Client: My target is the copper resistance protein CopC from Alphaproteobacteria: MLKSLIVAFSLLAAGPALAQHAHGAQKGPNGGPLEDVAGVHAELVVSGETLTFHVVDEAGKPVDTAGFTGSAMLASGADRKTIQLTAGGQTLAGTAPSTIVKGTAVTLLIKTPAGKSGQAKFTTP

My starting design is an 88-residue minibinder: SIVSDALAYAPNYAMYMEGSSLEDKKKLMKDLIKNVEEMLEDDPDEGSPDKKAIKALLKALKDKTEKDDNILYYLKAFIKALKILKAQ

The predicted pose of the binder on its target:
Amino acid sequence: MLKSLIVAFSLLAAGPALAQHAHGAQKGPNGGPLEDVAGVHAELVVSGETLTFHVVDEAGKPVDTAGFTGSAMLASGADRKTIQLTAGGQTLAGTAPSTIVKGTAVTLLIKTPAGKSGQAKFTTP
Amino acid sequence: SIVSDALAYAPNYAMYMEGSSLEDKKKLMKDLIKNVEEMLEDDPDEGSPDKKAIKALLKALKDKTEKDDNILYYLKAFIKALKILKAQ
Repeated sequence: MLKSLIVAFSLLAAGPALAQHAHGAQKGPNGGPLEDVAGVHAELVVSGETLTFHVVDEAGKPVDTAGFTGSAMLASGADRKTIQLTAGGQTLAGTAPSTIVKGTAVTLLIKTPAGKSGQAKFTTP
Repeated sequence: SIVSDALAYAPNYAMYMEGSSLEDKKKLMKDLIKNVEEMLEDDPDEGSPDKKAIKALLKALKDKTEKDDNILYYLKAFIKALKILKAQ
């Protein structure tokens, strides 16, 4: 019994520590995590209850988000919330019902006016 | 509950698949399946009827969408099945 627990612990400790999101390691111009989604880059910035995604193209130029649709699904423990996002020039932004704590898992869905859609995942700083 | 968690996600993915390319639908389907698999892993109650039902529905969804490009049709069927489970 004890030997089986030690072996399982060793494998789990090695595995989780190495499972980094290399894809999500980049930071955007505003210091937030940057991810590829639907043919654009989205950078997450959190302030209180507000999520803001700054949208740039693959060359790093700001993108006009008029006509984009977006939603953010927030998960903290067993609590899950969906927020609809509003276009704000070069951003998609929305307000959570309460202050967004560090370490919240965020799943972003975007659809562009051209019909391109995708998912990106973030962890709030 | 795990049924409620899957219902919080699946309809949203269907909305973002509407009017999207087949390539995007397939990617979003893979993403949704992975999210539901993570929900199942987080639920410690292996004997739960809901957990068993969702595992079976997810397997059927994976199998159908690997063999048939009618991605959104099968997602809508999956959502309907989740609603039936919720209503019990």

Where does it sit?

Consultant: Across the target's strands. The binder's first helix covers target S71, M73, R80 and L109, while its second reaches K116, G118, Q119 and K121. All structures and binding effects here are computed, not measured.

Client: Binder Y16, in the first helix, lies against target T69 to S71 and L109 to K111, hydrogen-bonding to the G70 and S71 backbone. Which way, if any, would Y16H move binding?

Consultant: Upward, by prediction, so it becomes the running best. Histidine keeps that packing but hydrogen-bonds to target T69 and the L109 backbone. The smaller ring may suit the polar groups there better.

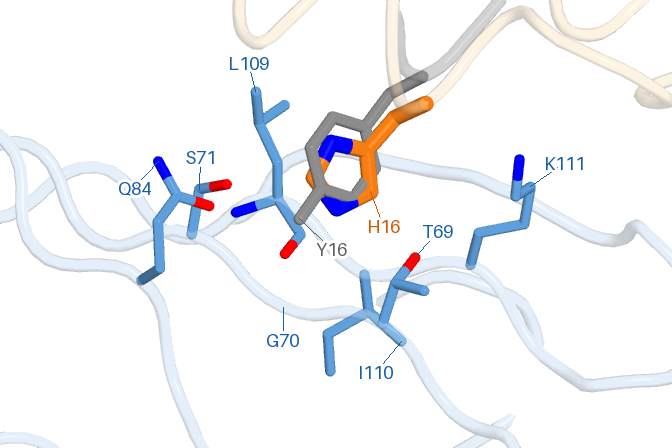
Y16H beside target T69, S71 and L109, with the old side chain gray, the new one orange and target residues blue. The close-ups each come from a single predicted structure, whose polar contacts are dashed; a bond that most other predictions lack is treated as absent in the text.

Client: Binder A56, in the third helix, has no lasting target contact. Is A56V likely to hurt?

Consultant: No, predicted binding stays about the same, and the substitution is not kept. Valine makes no lasting contact either, probably because it lies away from the interface.

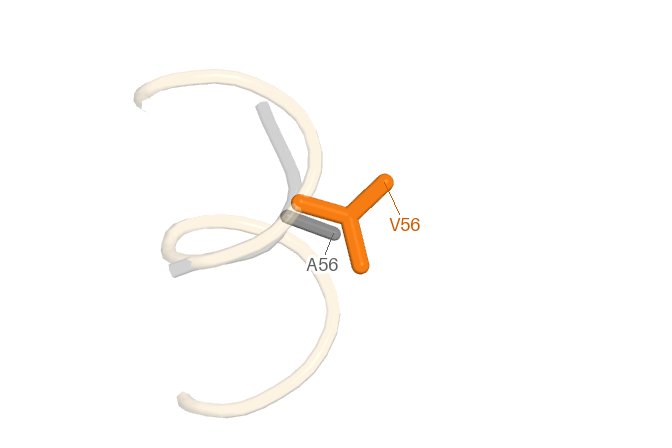
A56V, with no target residue near enough to show.

Client: Binder A8 hydrogen-bonds through its backbone to target T82. How would a candidate carrying A8R fare?

Consultant: Worse than the running best, by prediction. Arginine keeps that bond, touches target R80 and bonds to its backbone, but binder N12 loses target M73. Placing two positive charges together may outweigh the added contacts.

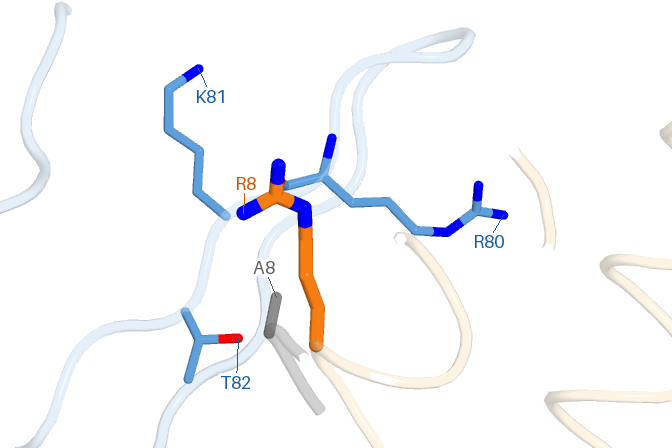
A8R beside target R80, K81 and T82.

Client: Binder D24, in the second helix, forms a salt bridge with target K116 and bonds to the S117 backbone. Would D24E be preferred?

Consultant: No, the running best is predicted to bind far better. The candidate has no reliable placement on the target. The charge is unchanged, so the extra length may spoil the geometry.

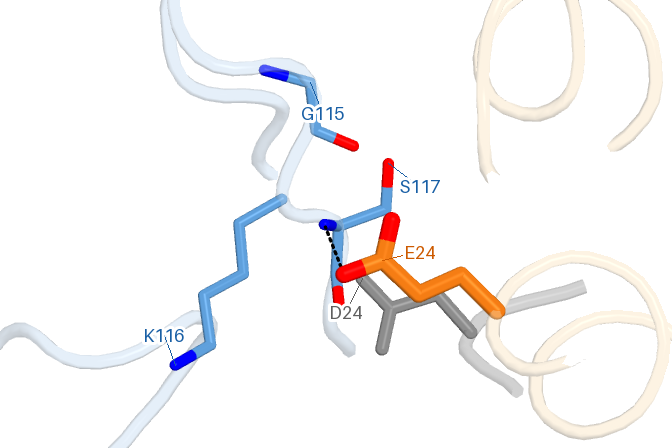
D24E beside target G115, K116 and S117.

Client: Binder L28 rests on target G118. Is L28M a stronger binder or a weaker one?

Consultant: A weaker one, as modelled. Methionine also reaches target L109 and S117, but binder H16 trades its L109 bond for bonds to target S71 and loses I110 and K111. The longer chain may disturb the neighboring fit.

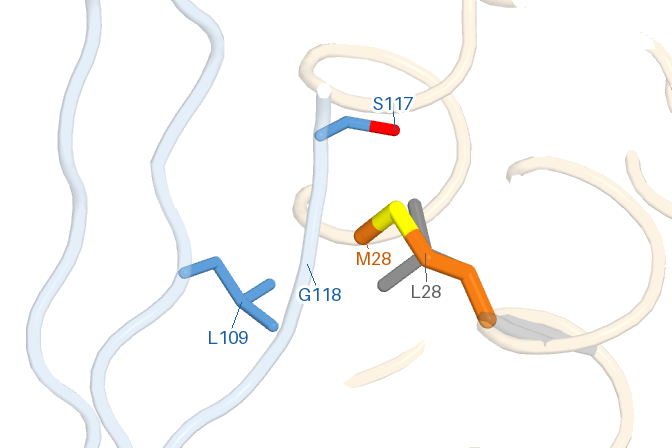
L28M beside target L109, S117 and G118, with the old binder laid onto the new pose.

Client: Binder Y9 lies against target M73 and R80. Which way would Y9G move binding?

Consultant: Sharply downward, in the prediction, with no dependable bound arrangement. Glycine removes the ring and tends to loosen helices, and either could contribute.

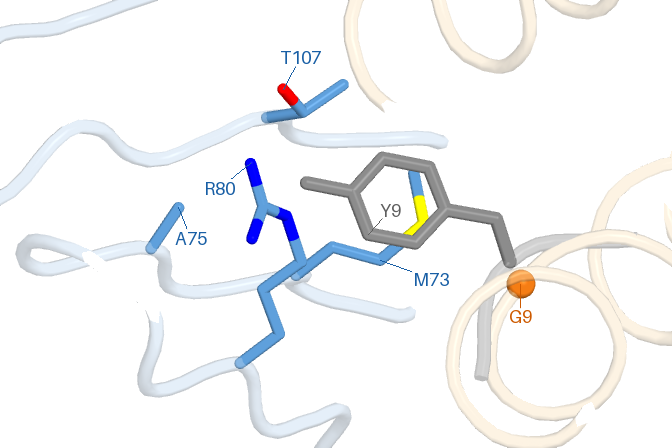
Y9G beside target M73 and R80.

Client: Binder M39, in the second helix, leans on target R80 in the running best. Is M39V likely to hurt?

Consultant: Yes, the predicted loss is large. Valine hardly reaches R80, while binder Y9 loses target R80 and binder N12 loses target S71. Methionine's length may help seat this end of the interface.

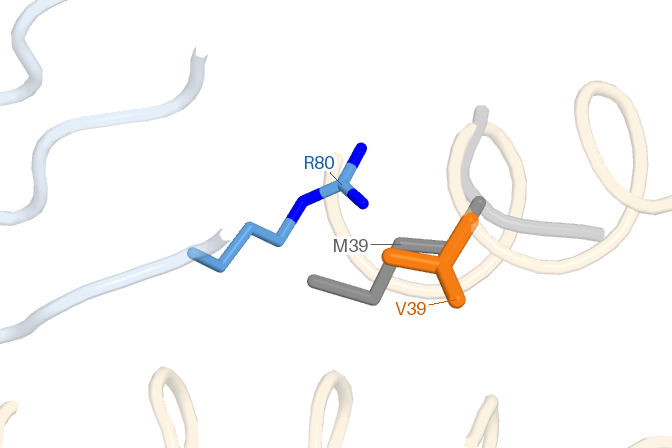
M39V beside target R80.

Client: Binder Y13 covers target M73 and L109 and hydrogen-bonds to Q119. How would Y13K fare?

Consultant: Far worse than the running best, as computed, and no convincing complex emerges. Lysine probably cannot replace a broad ring over two hydrophobic side chains, where burying a charge is costly.

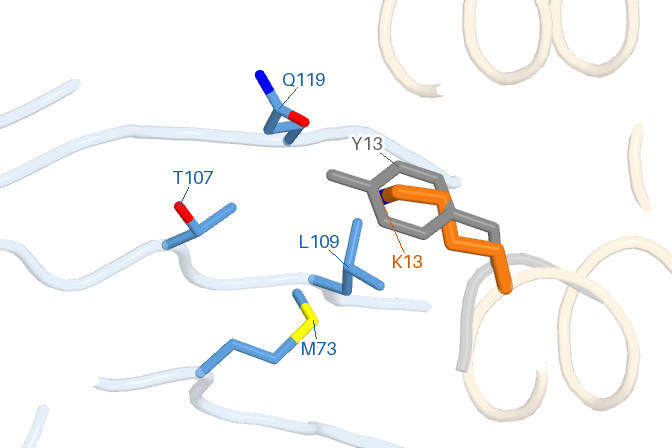
Y13K laid onto the earlier pose, beside target M73, L109 and Q119.

Client: Back at binder L28, over target G118, would L28F be preferred?

Consultant: No, predicted binding is much weaker, with no settled placement. A glycine lets a partner approach the strand closely, and phenylalanine may be too bulky for that gap.

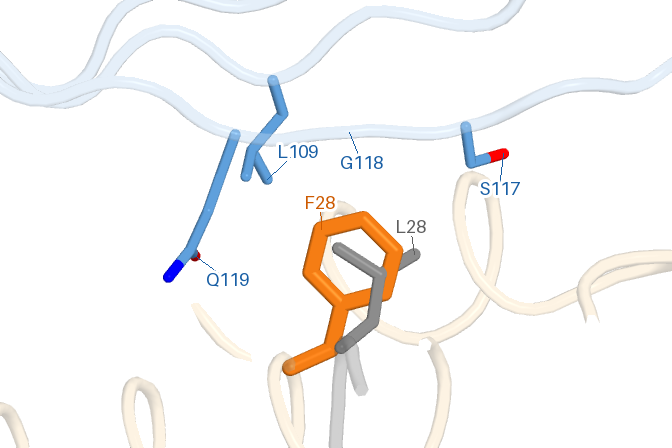
L28F beside target L109, G118 and Q119.

Client: Y13N replaces the binder ring that meets target M73, L109 and Q119. Stronger or weaker?

Consultant: Much weaker, by prediction, and its position on the target is uncertain. Asparagine can form hydrogen bonds, but is probably too short and polar to cover this patch.

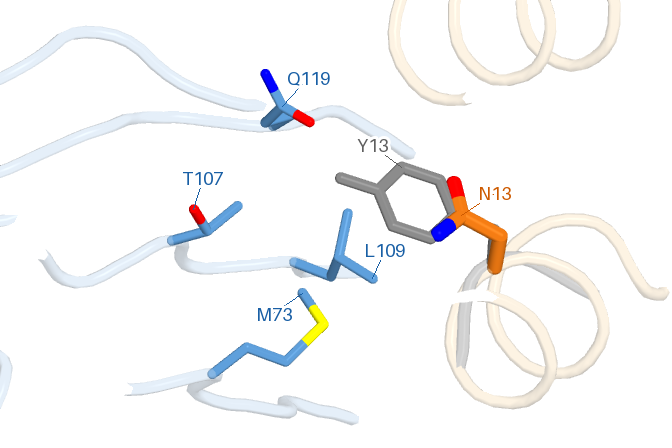
Y13N laid onto the earlier pose, beside target M73, L109 and Q119.

Client: Where would binding go with Y9K, replacing the binder tyrosine on target M73 and R80?

Consultant: Steeply down, as modelled. There is no trustworthy pose to inspect, but lost ring packing and repulsion from R80 are plausible causes.

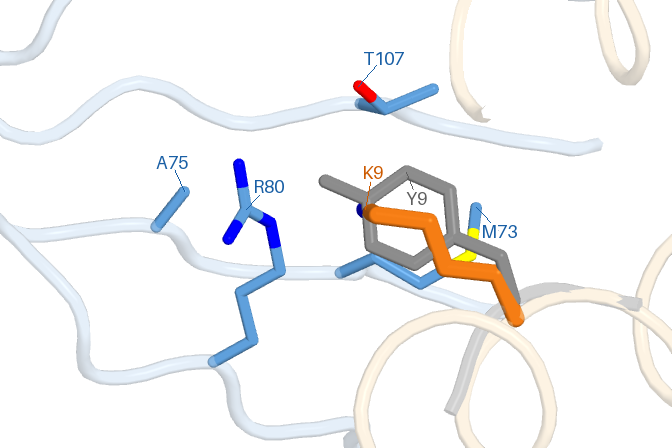
Y9K laid onto the earlier pose, beside target M73 and R80.

Client: Is Y9E, at that same contact with target M73 and R80, likely to hurt?

Consultant: Yes, it is expected to hurt badly. Glutamate touches M73 and forms a salt bridge with R80, but binder N12 loses target S71, and binder H16 its bond to target T69. Charge pairing apparently cannot replace the ring.

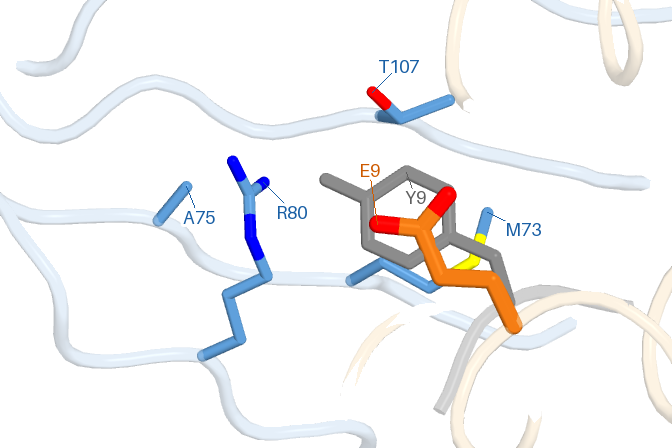
Y9E beside target M73, A75 and R80.

Client: Binder D24 holds target K116 and the S117 backbone. Were the binder to carry D24N, how would it fare?

Consultant: Far worse, by prediction, with no clear way of docking. Asparagine keeps the size but lacks the charge. Together with D24E, this suggests both length and charge matter.

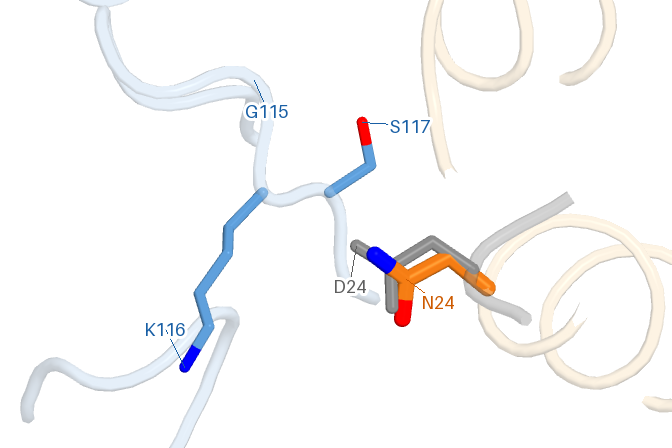
D24N beside target K116 and S117.

Client: Would L28V, changing the binder leucine on target G118, be preferred?

Consultant: No, the predictions strongly favor the running best, and this candidate finds no reliable seat. Valine may be too short, and its branching near the backbone suits helices less well.

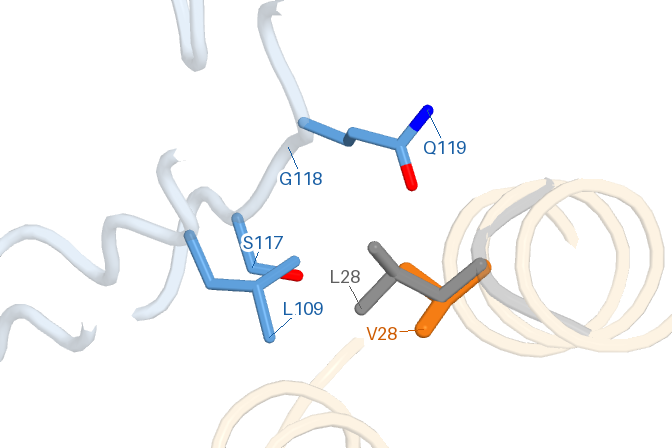
L28V laid onto the earlier pose, beside target L109 and G118.

Client: Binder N12 hydrogen-bonds to target S71 and Q84 and touches S71 and M73. Is N12L stronger or weaker?

Consultant: Stronger, as computed, so it joins Y16H in the running best. Leucine gives up those bonds and nestles against target S71, M73 and T82. Binder Y9 gains target T82 and binder M15 gains target T69, although the binder's hydrogen bonds to both threonines go. Hydrophobic packing beside M73 seems worth more than the lost bonds.

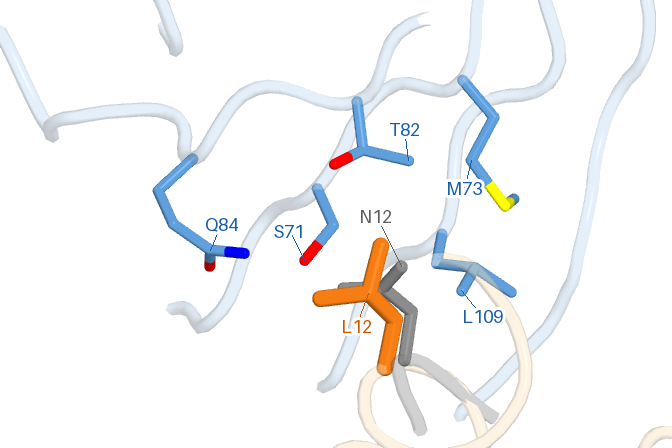
N12L beside target S71, M73, T82 and Q84.

Client: Binder D31 touches target Q119. Which way would D31N move binding?

Consultant: Predicted binding stays about level, so aspartate remains. Asparagine makes the same contact, suggesting the charge matters little here.

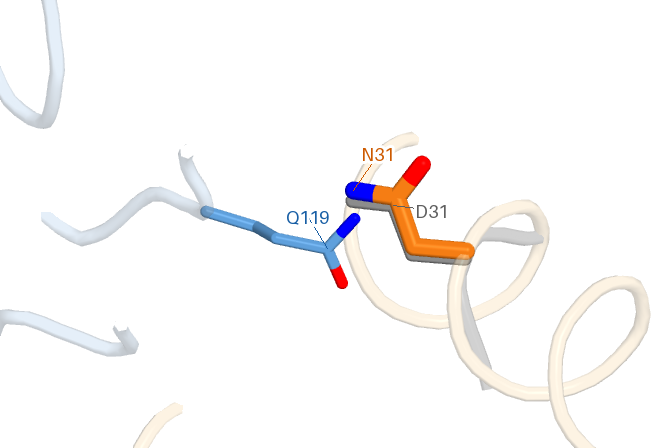
D31N beside target Q119.

Client: Binder Y13 still covers target M73 and L109 and bonds to Q119. Is Y13H likely to hurt?

Consultant: Yes, severely, by prediction. Histidine keeps L109 and the Q119 bond but loses M73, and binder Y9 comes away from target R80 and T82. The smaller ring probably cannot span the patch.

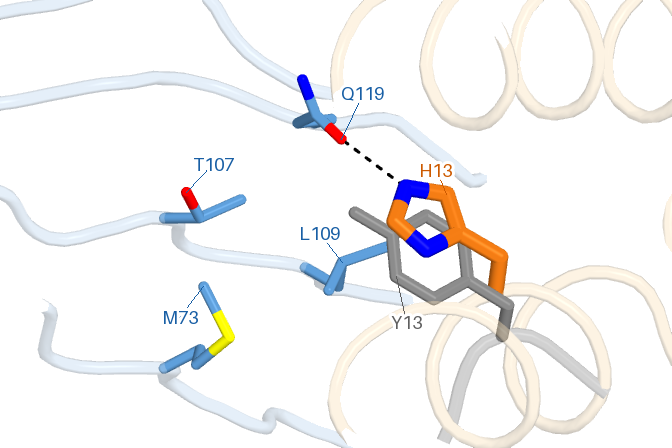
Y13H beside target M73, L109 and Q119.

Client: Binder Y9 now meets target M73, R80 and T82. How would Y9E fare with N12L present?

Consultant: Worse than the running best, as modelled. Glutamate again touches M73 and pairs with R80, but misses T82. Tyrosine's broad surface still appears more useful than a salt bridge.

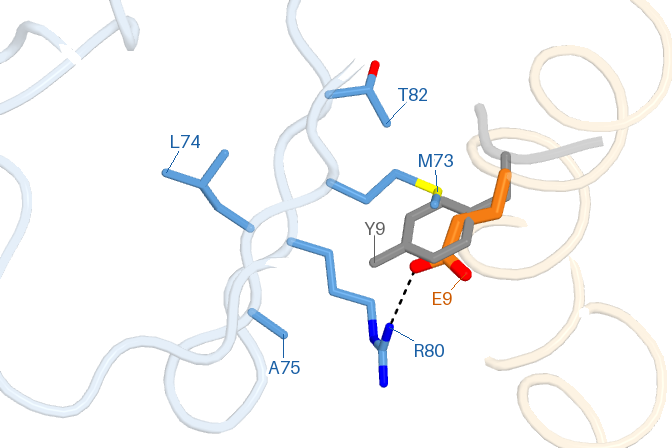
Y9E beside target M73, R80 and T82.

Client: Which design comes out best overall?

Consultant: Y16H+N12L, predicted to bind far better than the start, with a confidently modelled interface: SIVSDALAYAPLYAMHMEGSSLEDKKKLMKDLIKNVEEMLEDDPDEGSPDKKAIKALLKALKDKTEKDDNILYYLKAFIKALKILKAQ

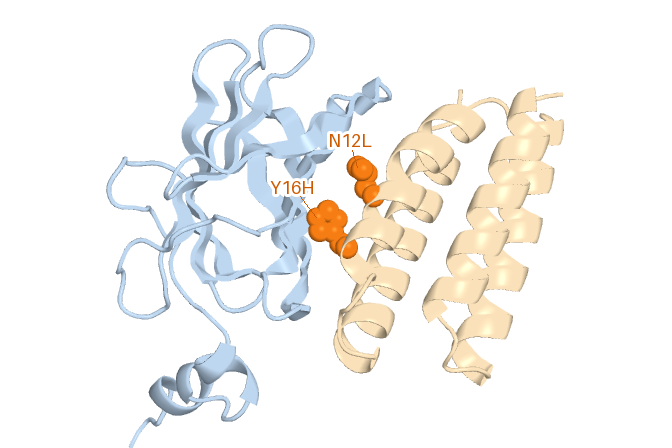
The final complex, with the target pale blue, the binder pale orange and the Y16H+N12L side chains as orange spheres.

Client: What does this target want from a binder?

Consultant: The predictions favor broad hydrophobic cover around target M73 and L109, supplied by binder Y9, L12 and Y13. They prefer histidine to tyrosine at binder position 16, where it bonds to the target backbone. On the binder's second helix, they favor the short, charged D24 against target K116 and S117, L28 over target G118, and the long M39 against target R80.

They argue against smaller or charged replacements for binder Y9 and Y13, arginine at 8, changing length or charge at 24, reshaping 28 and shortening 39. Binder positions 31 and 56 tolerate the mild substitutions tried. An added contact or salt bridge does not ensure a predicted gain, especially when neighboring contacts are lost.